Editing a nanobody against PTS sugar transporter subunit IIB

The target was PTS sugar transporter subunit IIB from Amedibacillus dolichus.

Target sequence: MINILLVCSAGMSTSMLMRKMQNEASARGVEAHIWAVGGVNAREAVDAADVVLLGPQIRFQKSSIEDMAKGKPVAVIDMESYGCMNGAKVLDFAIELYNNVAH

Starting nanobody, numbered sequentially along the chain: EVQLVESGGGLVQTGDSLRLSCAASGSISSRALMAWFRQAPGKQRELVARVDGGGKAKYADFAKVRFTISRDTAKQTVYLQMSSLRPEDTAVYYCAVFQGWHIYWGQGTQVTVSS

Nothing here was measured in the laboratory; all structures and binding effects were computational predictions.

The first design made three edits to the nanobody, Ile28→Leu and Arg31→Ile in CDR1 and Gly54→Ser in CDR2, and it was predicted to bind more tightly than the start. Arg31 had lain against the target's Met1 and Gln22, whereas isoleucine lay against Met1 and His33. Ser54 settled onto Met1, which glycine had only grazed, and position 28 made no lasting contact either way. Closer packing around Met1 may have helped, though no single edit could take the credit. All three were kept, making this the running best.

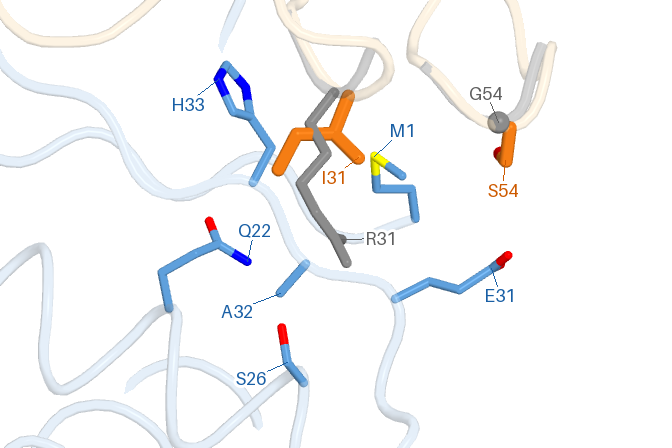
Arg31→Ile and Gly54→Ser near the target's Met1, Gln22 and His33, with old side chains gray, new ones orange and target residues blue. Throughout, dashed lines are the polar contacts of just the one model drawn; the text follows the consensus of the predictions, so the two can differ.

Next came Arg50→Lys and Gly53→Tyr in CDR2, with Phe98→Leu in CDR3. Predicted binding was far weaker, and the nanobody could not be placed reliably on the target. Arg50 had formed a salt bridge with the target's Asp50 and a hydrogen bond to the backbone of Ala48, while Phe98 had nestled against Trp35, Glu44, Ala45 and Ala48. Lysine keeps the charge but has fewer hydrogen-bond donors, and leucine lacks the broad ring, so either might have fallen short.

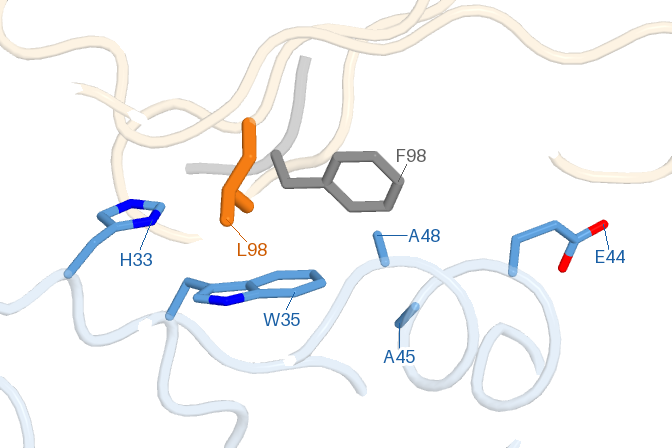
Phe98→Leu, laid onto the earlier pose, near the target's Trp35, Glu44, Ala45 and Ala48.

With Ile31→Tyr and Asp52→Met, the nanobody was predicted to bind much more weakly than the running best. Both original residues had touched the target's Met1, and Ile31 also His33. No dependable complex emerged to show new contacts, but the longer side chains may have crowded that corner.

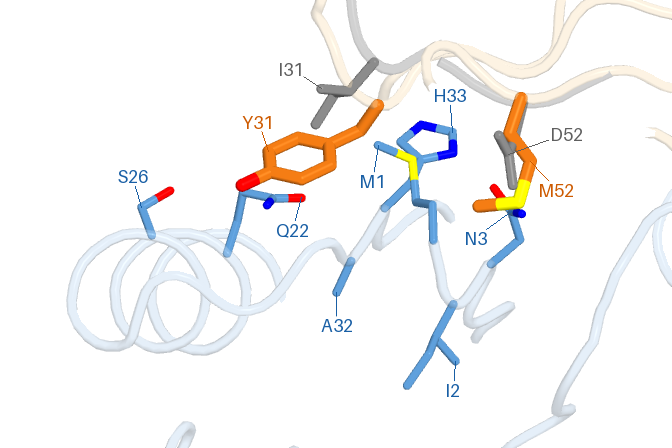
Ile31→Tyr and Asp52→Met, laid onto the earlier pose, beside the target's Met1, Asn3 and His33.

The following design combined Leu33→Phe, Asp52→Tyr and Ser54→Leu. It too was predicted to bind far more weakly, in no clear orientation. Leu33, in CDR1, had rested on the target's Asn3 and Ala48, and the other two on Met1. Every replacement added bulk, perhaps more than these neighbouring sites could take together.

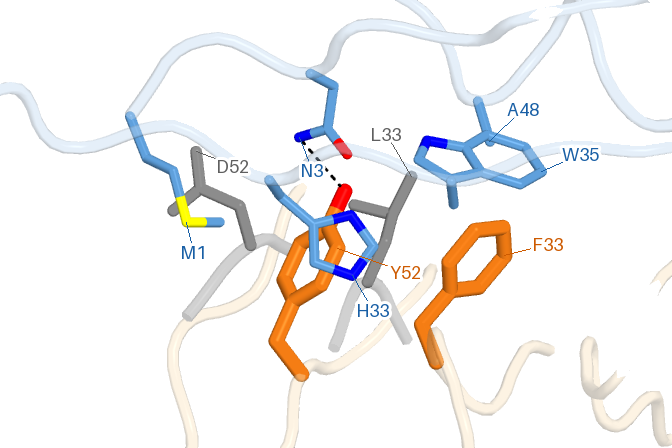
Leu33→Phe and Asp52→Tyr near the target's Met1, Asn3, Trp35 and Ala48.

Ala32→Ile, Leu33→Glu and Gly100→Tyr gave much weaker predicted binding and left the placement uncertain. Ala32 had only brushed the target's His33, but Gly100, in CDR3, had shared a backbone hydrogen bond with Ala36. A large side chain could have disturbed that close approach, and glutamate put a charge where leucine had met the target's nonpolar Ala48.

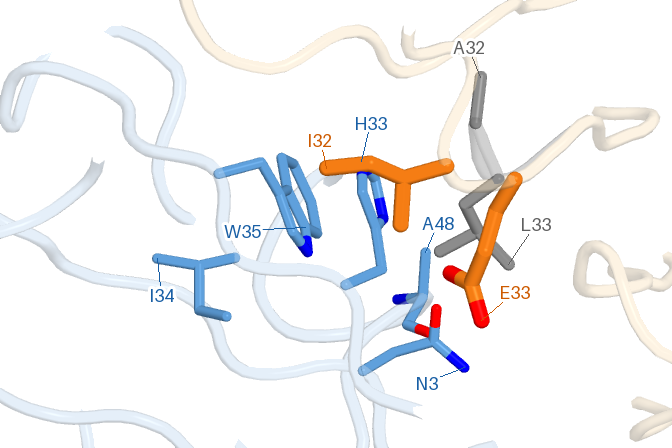
Leu33→Glu and Ala32→Ile, laid onto the earlier pose, by the target's Asn3, His33 and Ala48.

Then came Lys56→Ser in CDR2 and Ile103→Thr in CDR3, and this design was predicted to bind more tightly. Lys56 had skimmed the target's Tyr98, and serine made no persistent contact. Ile103 had leaned on Val37, Asn41 and Ala45, while the smaller, more polar threonine scarcely reached Val37. The contacts did not explain the gain, although they suggested that a bulky hydrophobic residue was unnecessary at 103. Both edits joined the running best.

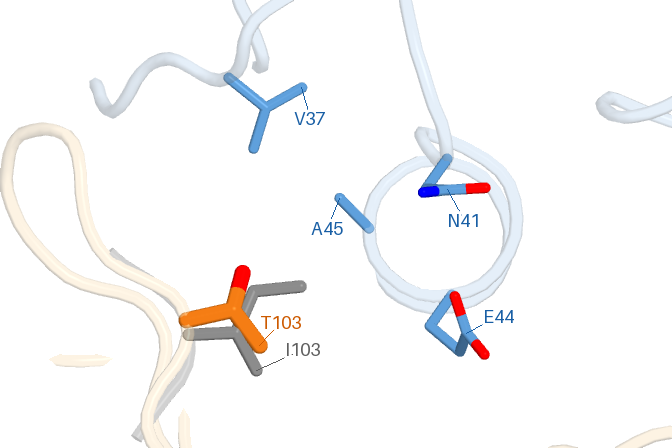
Ile103→Thr near the target's Val37, Asn41, Glu44 and Ala45.

A design carrying Leu33→Thr, Phe98→Tyr and His102→Phe was predicted to bind far more weakly. In the running best, Leu33 and Phe98 both pressed on the target's Trp35 and Ala48, with His102 only at the fringe of Ala36. The new complex was too uncertain to read, but making both residues more polar may have weakened a shared hydrophobic patch.

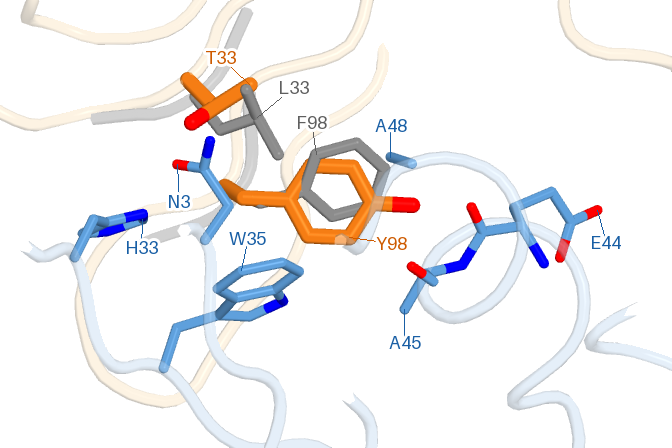
Phe98→Tyr and Leu33→Thr, laid onto the earlier pose, around the target's Trp35 and Ala48.

For Phe98→Tyr with Gly100→Leu, the prediction was weaker binding. Here the complex could still be read. Tyr98 stayed on the target's Trp35, Ala45 and Ala48, traded packing against Glu44 for a hydrogen bond to its backbone, and bonded through its own backbone to His33. Leu100 preserved the backbone bond to Ala36 without adding a contact. Burying a hydroxyl or losing glycine's flexibility might have cost more than the new hydrogen bonds returned, and the edits were dropped.

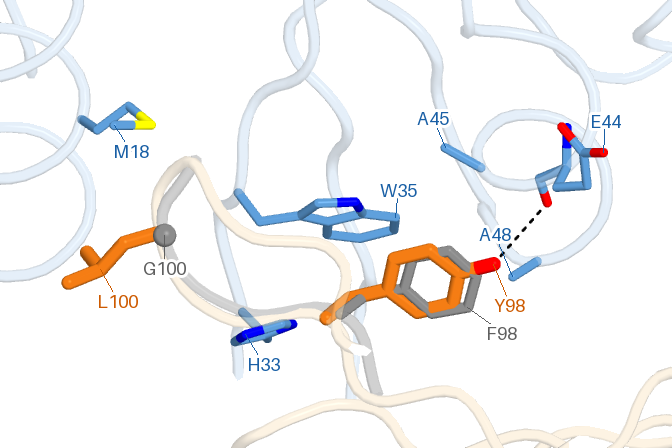
Phe98→Tyr and Gly100→Leu near the target's Met18, His33, Trp35 and Glu44.

The next design tried Ile31→Phe, Leu33→Val and Phe98→Met. Computed binding was much weaker, with no trustworthy arrangement of the two proteins. Ile31 had touched the target's Met1 and His33, and the other two had covered Trp35 and Ala48. All the replacements were hydrophobic, which suggested that shape mattered too, since valine is shorter than leucine and methionine has no flat face.

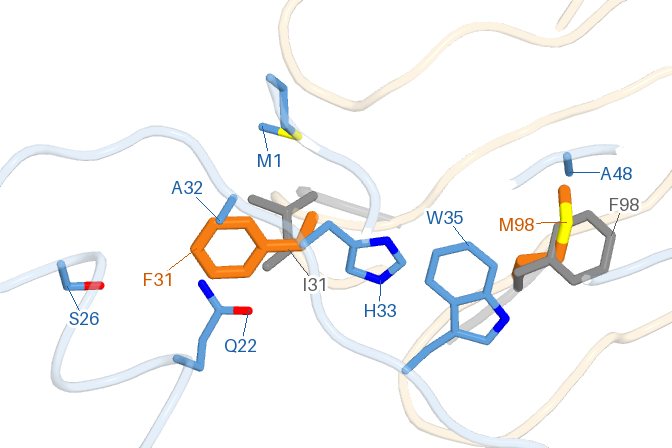
Phe98→Met and Ile31→Phe, laid onto the earlier pose, near the target's Met1, His33 and Trp35.

Leu33→Phe, Gly53→Pro and Gly100→Ala were together predicted to make the nanobody bind far more weakly, and its position was unresolved. Phenylalanine may have fitted poorly against the target's Asn3, Trp35 and Ala48. Alternatively, replacing the glycines, one skirting Met1 and one bonded to Ala36, may have restricted the shapes their loops could adopt.

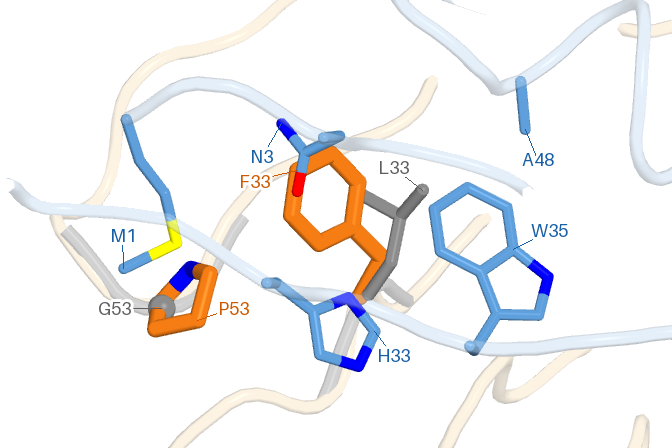
Leu33→Phe and Gly53→Pro, laid onto the earlier pose, by the target's Met1, Asn3 and Trp35.

After that came Ile31→Trp, Arg50→Met and Asp52→Glu, with much weaker predicted binding and no settled complex. Methionine could supply neither Arg50's salt bridge to the target's Asp50 nor its hydrogen bond to Ala48. Asp52 had been hydrogen-bonded to Asn3, and glutamate, though equally charged, may have been too long. Tryptophan also added considerable bulk where Ile31 had met Met1 and His33.

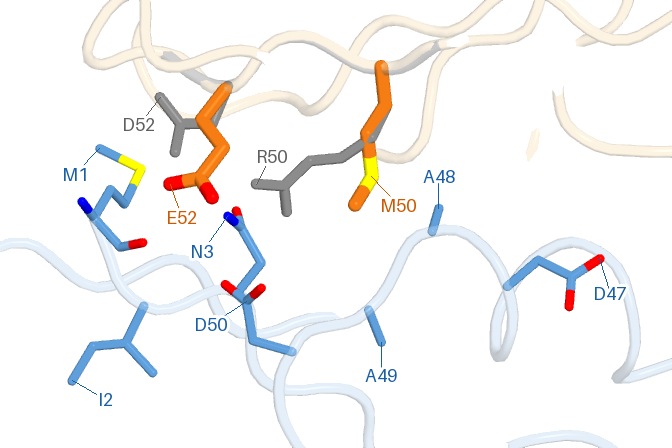
Arg50→Met and Asp52→Glu, laid onto the earlier pose, near the target's Asn3, Ala48 and Asp50.

The pair Asp52→Arg and Gly100→Tyr was predicted to bind far more weakly. Arginine put a long, positive side chain where a short, negative one had met the target's Met1 and Asn3, and tyrosine added a ring at the backbone link to Ala36. Without a credible model of the complex, either remained a possible cause.

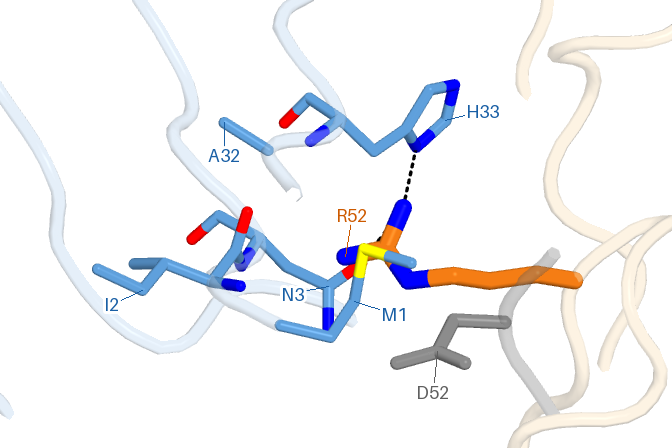
Asp52→Arg beside the target's Met1, Asn3 and His33.

The nanobody next received Ser54→Leu in CDR2, with Gln99→His and Trp101→Glu in CDR3, and was predicted to bind more tightly. Leu54 retained the target's Met1 and extended to Glu31. His99 formed a hydrogen bond with His33, which glutamine had hardly touched. Trp101 had spread across Ala10, Thr14, Met18, Ala36 and Val37, with a hydrogen bond to Ser15. Glu101 covered less, lying against Ser15 and Met18, but bonded to both the side chain and the backbone of Ser15.

Elsewhere, the nanobody's Asp52 gained a hydrogen bond to the backbone of the target's Met1, while Arg50 lost its bond to Ala48. Well-placed polar contacts may have made up for the missing tryptophan ring. All three edits entered the running best, and the presence of Leu54 suggested that its companions had been the trouble on its earlier appearance.

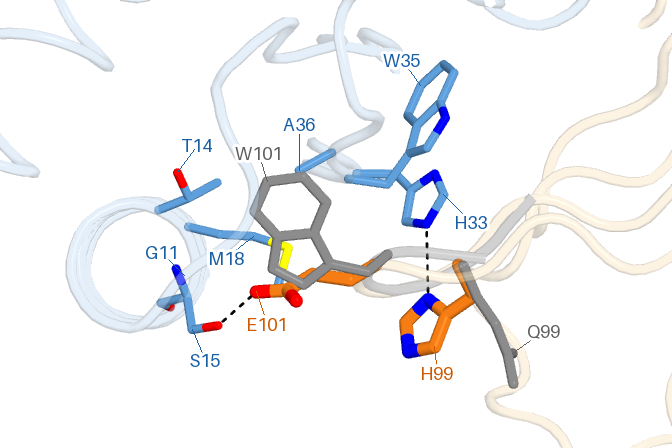
Trp101→Glu and Gln99→His near the target's Ser15, Met18, His33 and Trp35.

On this background, Asp52→Val, Phe98→Tyr and Gly100→Leu produced much weaker predicted binding, with no reliable placement. The latter two edits had previously given a milder loss and an intact complex. That pointed toward valine, whose side chain cannot reproduce Asp52's hydrogen bonds to the target's Met1 and Asn3, although the changed background blurred the comparison.

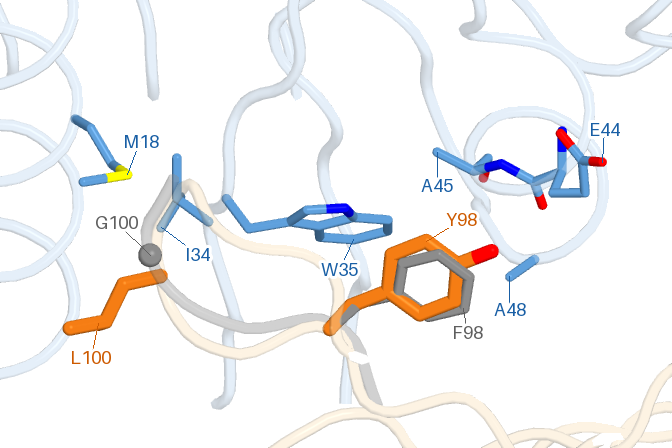
Phe98→Tyr and Gly100→Leu, laid onto the earlier pose, near the target's Met18, Trp35 and Glu44.

Another design brought together Ala32→Asn, Leu33→Ser and Arg50→Met. It was predicted to bind far more weakly and found no definite position. Ala32 had been marginal, but serine removed most of the side chain lying on the target's Asn3, Trp35 and Ala48, and methionine removed the charge paired with Asp50. Both losses plausibly contributed.

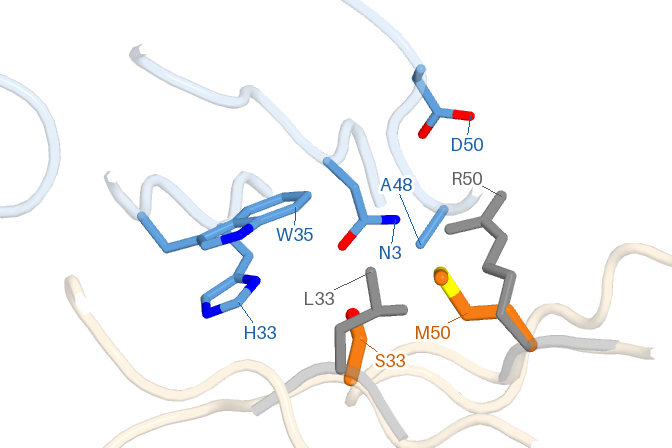
Leu33→Ser and Arg50→Met, laid onto the earlier pose, by the target's Trp35, Ala48 and Asp50.

With Leu54→Phe, Glu101→Gly and Thr103→Val, modelled binding was much weaker and the complex ill defined. Glycine left no side chain to bond with the target's Ser15 or lie against Met18, a likely cost. Thr103 had hardly reached Val37, but a poor fit of phenylalanine against Met1 and Glu31 could not be excluded.

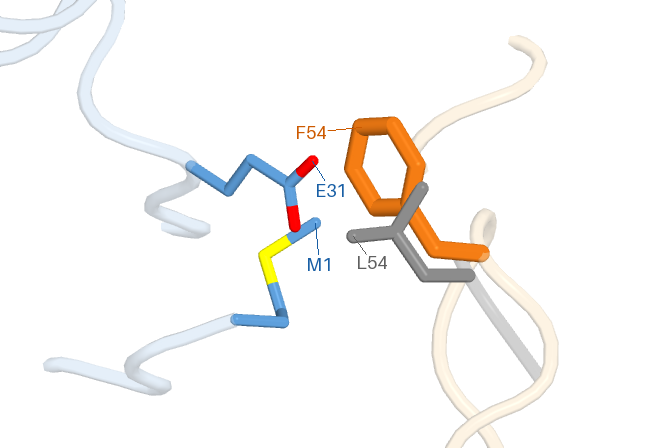
Leu54→Phe beside the target's Met1 and Glu31.

Ile31→Phe and Gly100→His yielded a design predicted to bind more weakly. Ile31 had by then been resting on the target's Gln22 and His33, whereas phenylalanine merely grazed Met1 and His33. His100 kept the backbone bond to Ala36 and added contact with Met18, but the nanobody's Asp52 lost its bond to the backbone of Met1. A looser fit around CDR1 and CDR2 may have outweighed the new contact, and the running best stood.

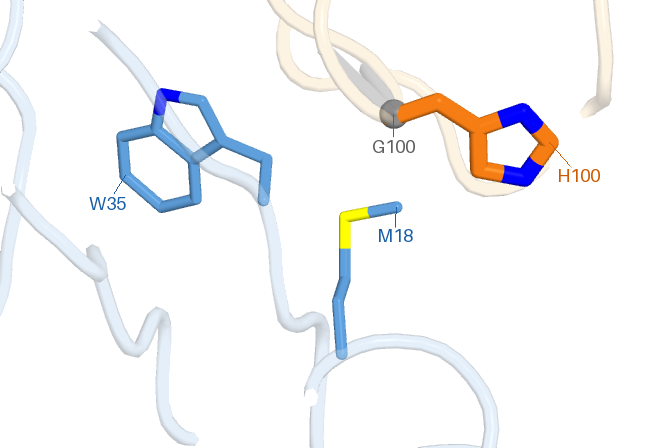
Gly100→His near the target's Met18 and Trp35.

Leu54→Pro, Phe98→Leu and Gly100→Glu came next, and the prediction was far weaker binding, without a convincing complex. Proline may have bent the loop that met the target's Met1 and Glu31. Leucine again removed the ring from Trp35 and its neighbours, while glutamate placed a charge at the backbone link to Ala36.

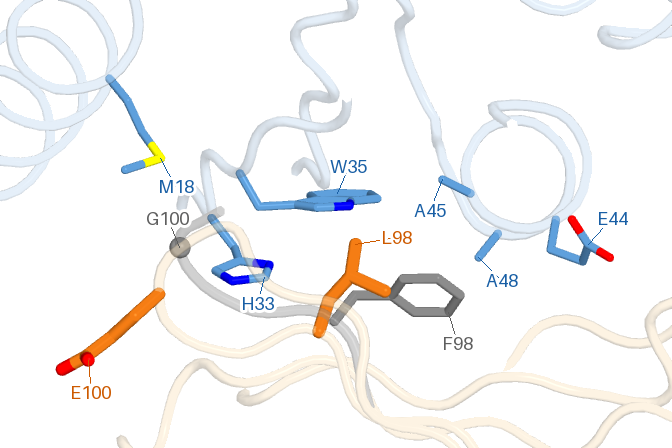
Phe98→Leu and Gly100→Glu, laid onto the earlier pose, near the target's Met18, Trp35 and Ala48.

The design with Arg50→Asn, Asp52→Leu and Glu101→Gln was predicted to bind much more weakly, and its orientation stayed uncertain. Each edit neutralized a charged residue that had made a polar contact. Asparagine could not form the salt bridge to the target's Asp50, leucine could not supply the bonds to Met1 and Asn3, and glutamine might have held Ser15 less well.

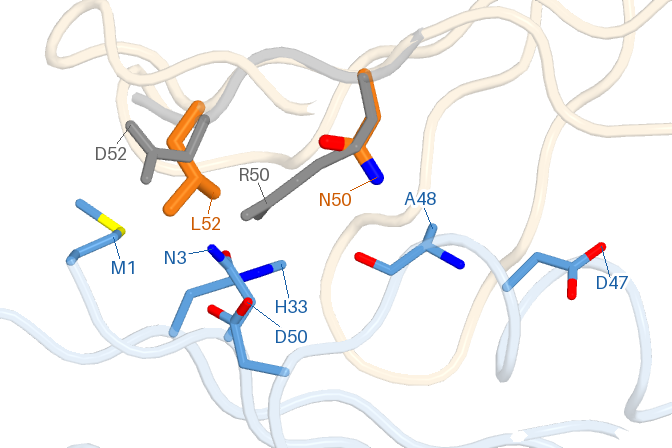
Asp52→Leu and Arg50→Asn, laid onto the earlier pose, near the target's Met1, Asn3 and Asp50.

The best design overall was therefore the one that introduced His99 and Glu101. It also carried Leu28, Ile31, Leu54, Ser56 and Thr103, and was predicted to bind far more tightly than the start, with a confidently modelled interface.

Final nanobody: EVQLVESGGGLVQTGDSLRLSCAASGSLSSIALMAWFRQAPGKQRELVARVDGLGSAKYADFAKVRFTISRDTAKQTVYLQMSSLRPEDTAVYYCAVFHGEHTYWGQGTQVTVSS

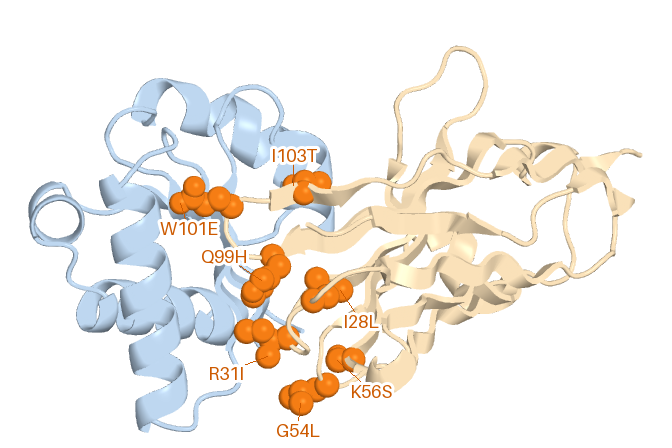
The whole final complex, with the target pale blue, the nanobody pale orange and side chains that differ from the start as orange spheres.

Because edits always came in groups, what this target wanted had to be inferred from combinations. The predictions favored a hydrophobic centre, with the nanobody's Leu33 and Phe98 on the target's Trp35 and Ala48, and a glycine at 100 bonded through its backbone to Ala36. Around this they favored a short acid, Asp52, at the target's Met1 and Asn3, and positive Arg50 at its Asp50. Every design that replaced any of these five residues was predicted to bind more weakly. The nanobody's Lys58 also paired with the target's Asp50, and its framework residues Phe37, Arg45 and Trp105 met Glu44, though none of these was varied.

At the edges, the predictions favored medium-sized aliphatic side chains, Ile31 against the target's Gln22 and His33 and Leu54 against Met1 and Glu31. They also favored hydrogen-bonding partners, His99 for the target's His33 and Glu101 for Ser15, while small polar residues sufficed at 56 and 103. They argued against aromatic rings at nanobody positions 31 and 54, against stripping the side chain from 101, and against disturbing the hydrophobic centre or the charged residues beside it, even with close chemical relatives.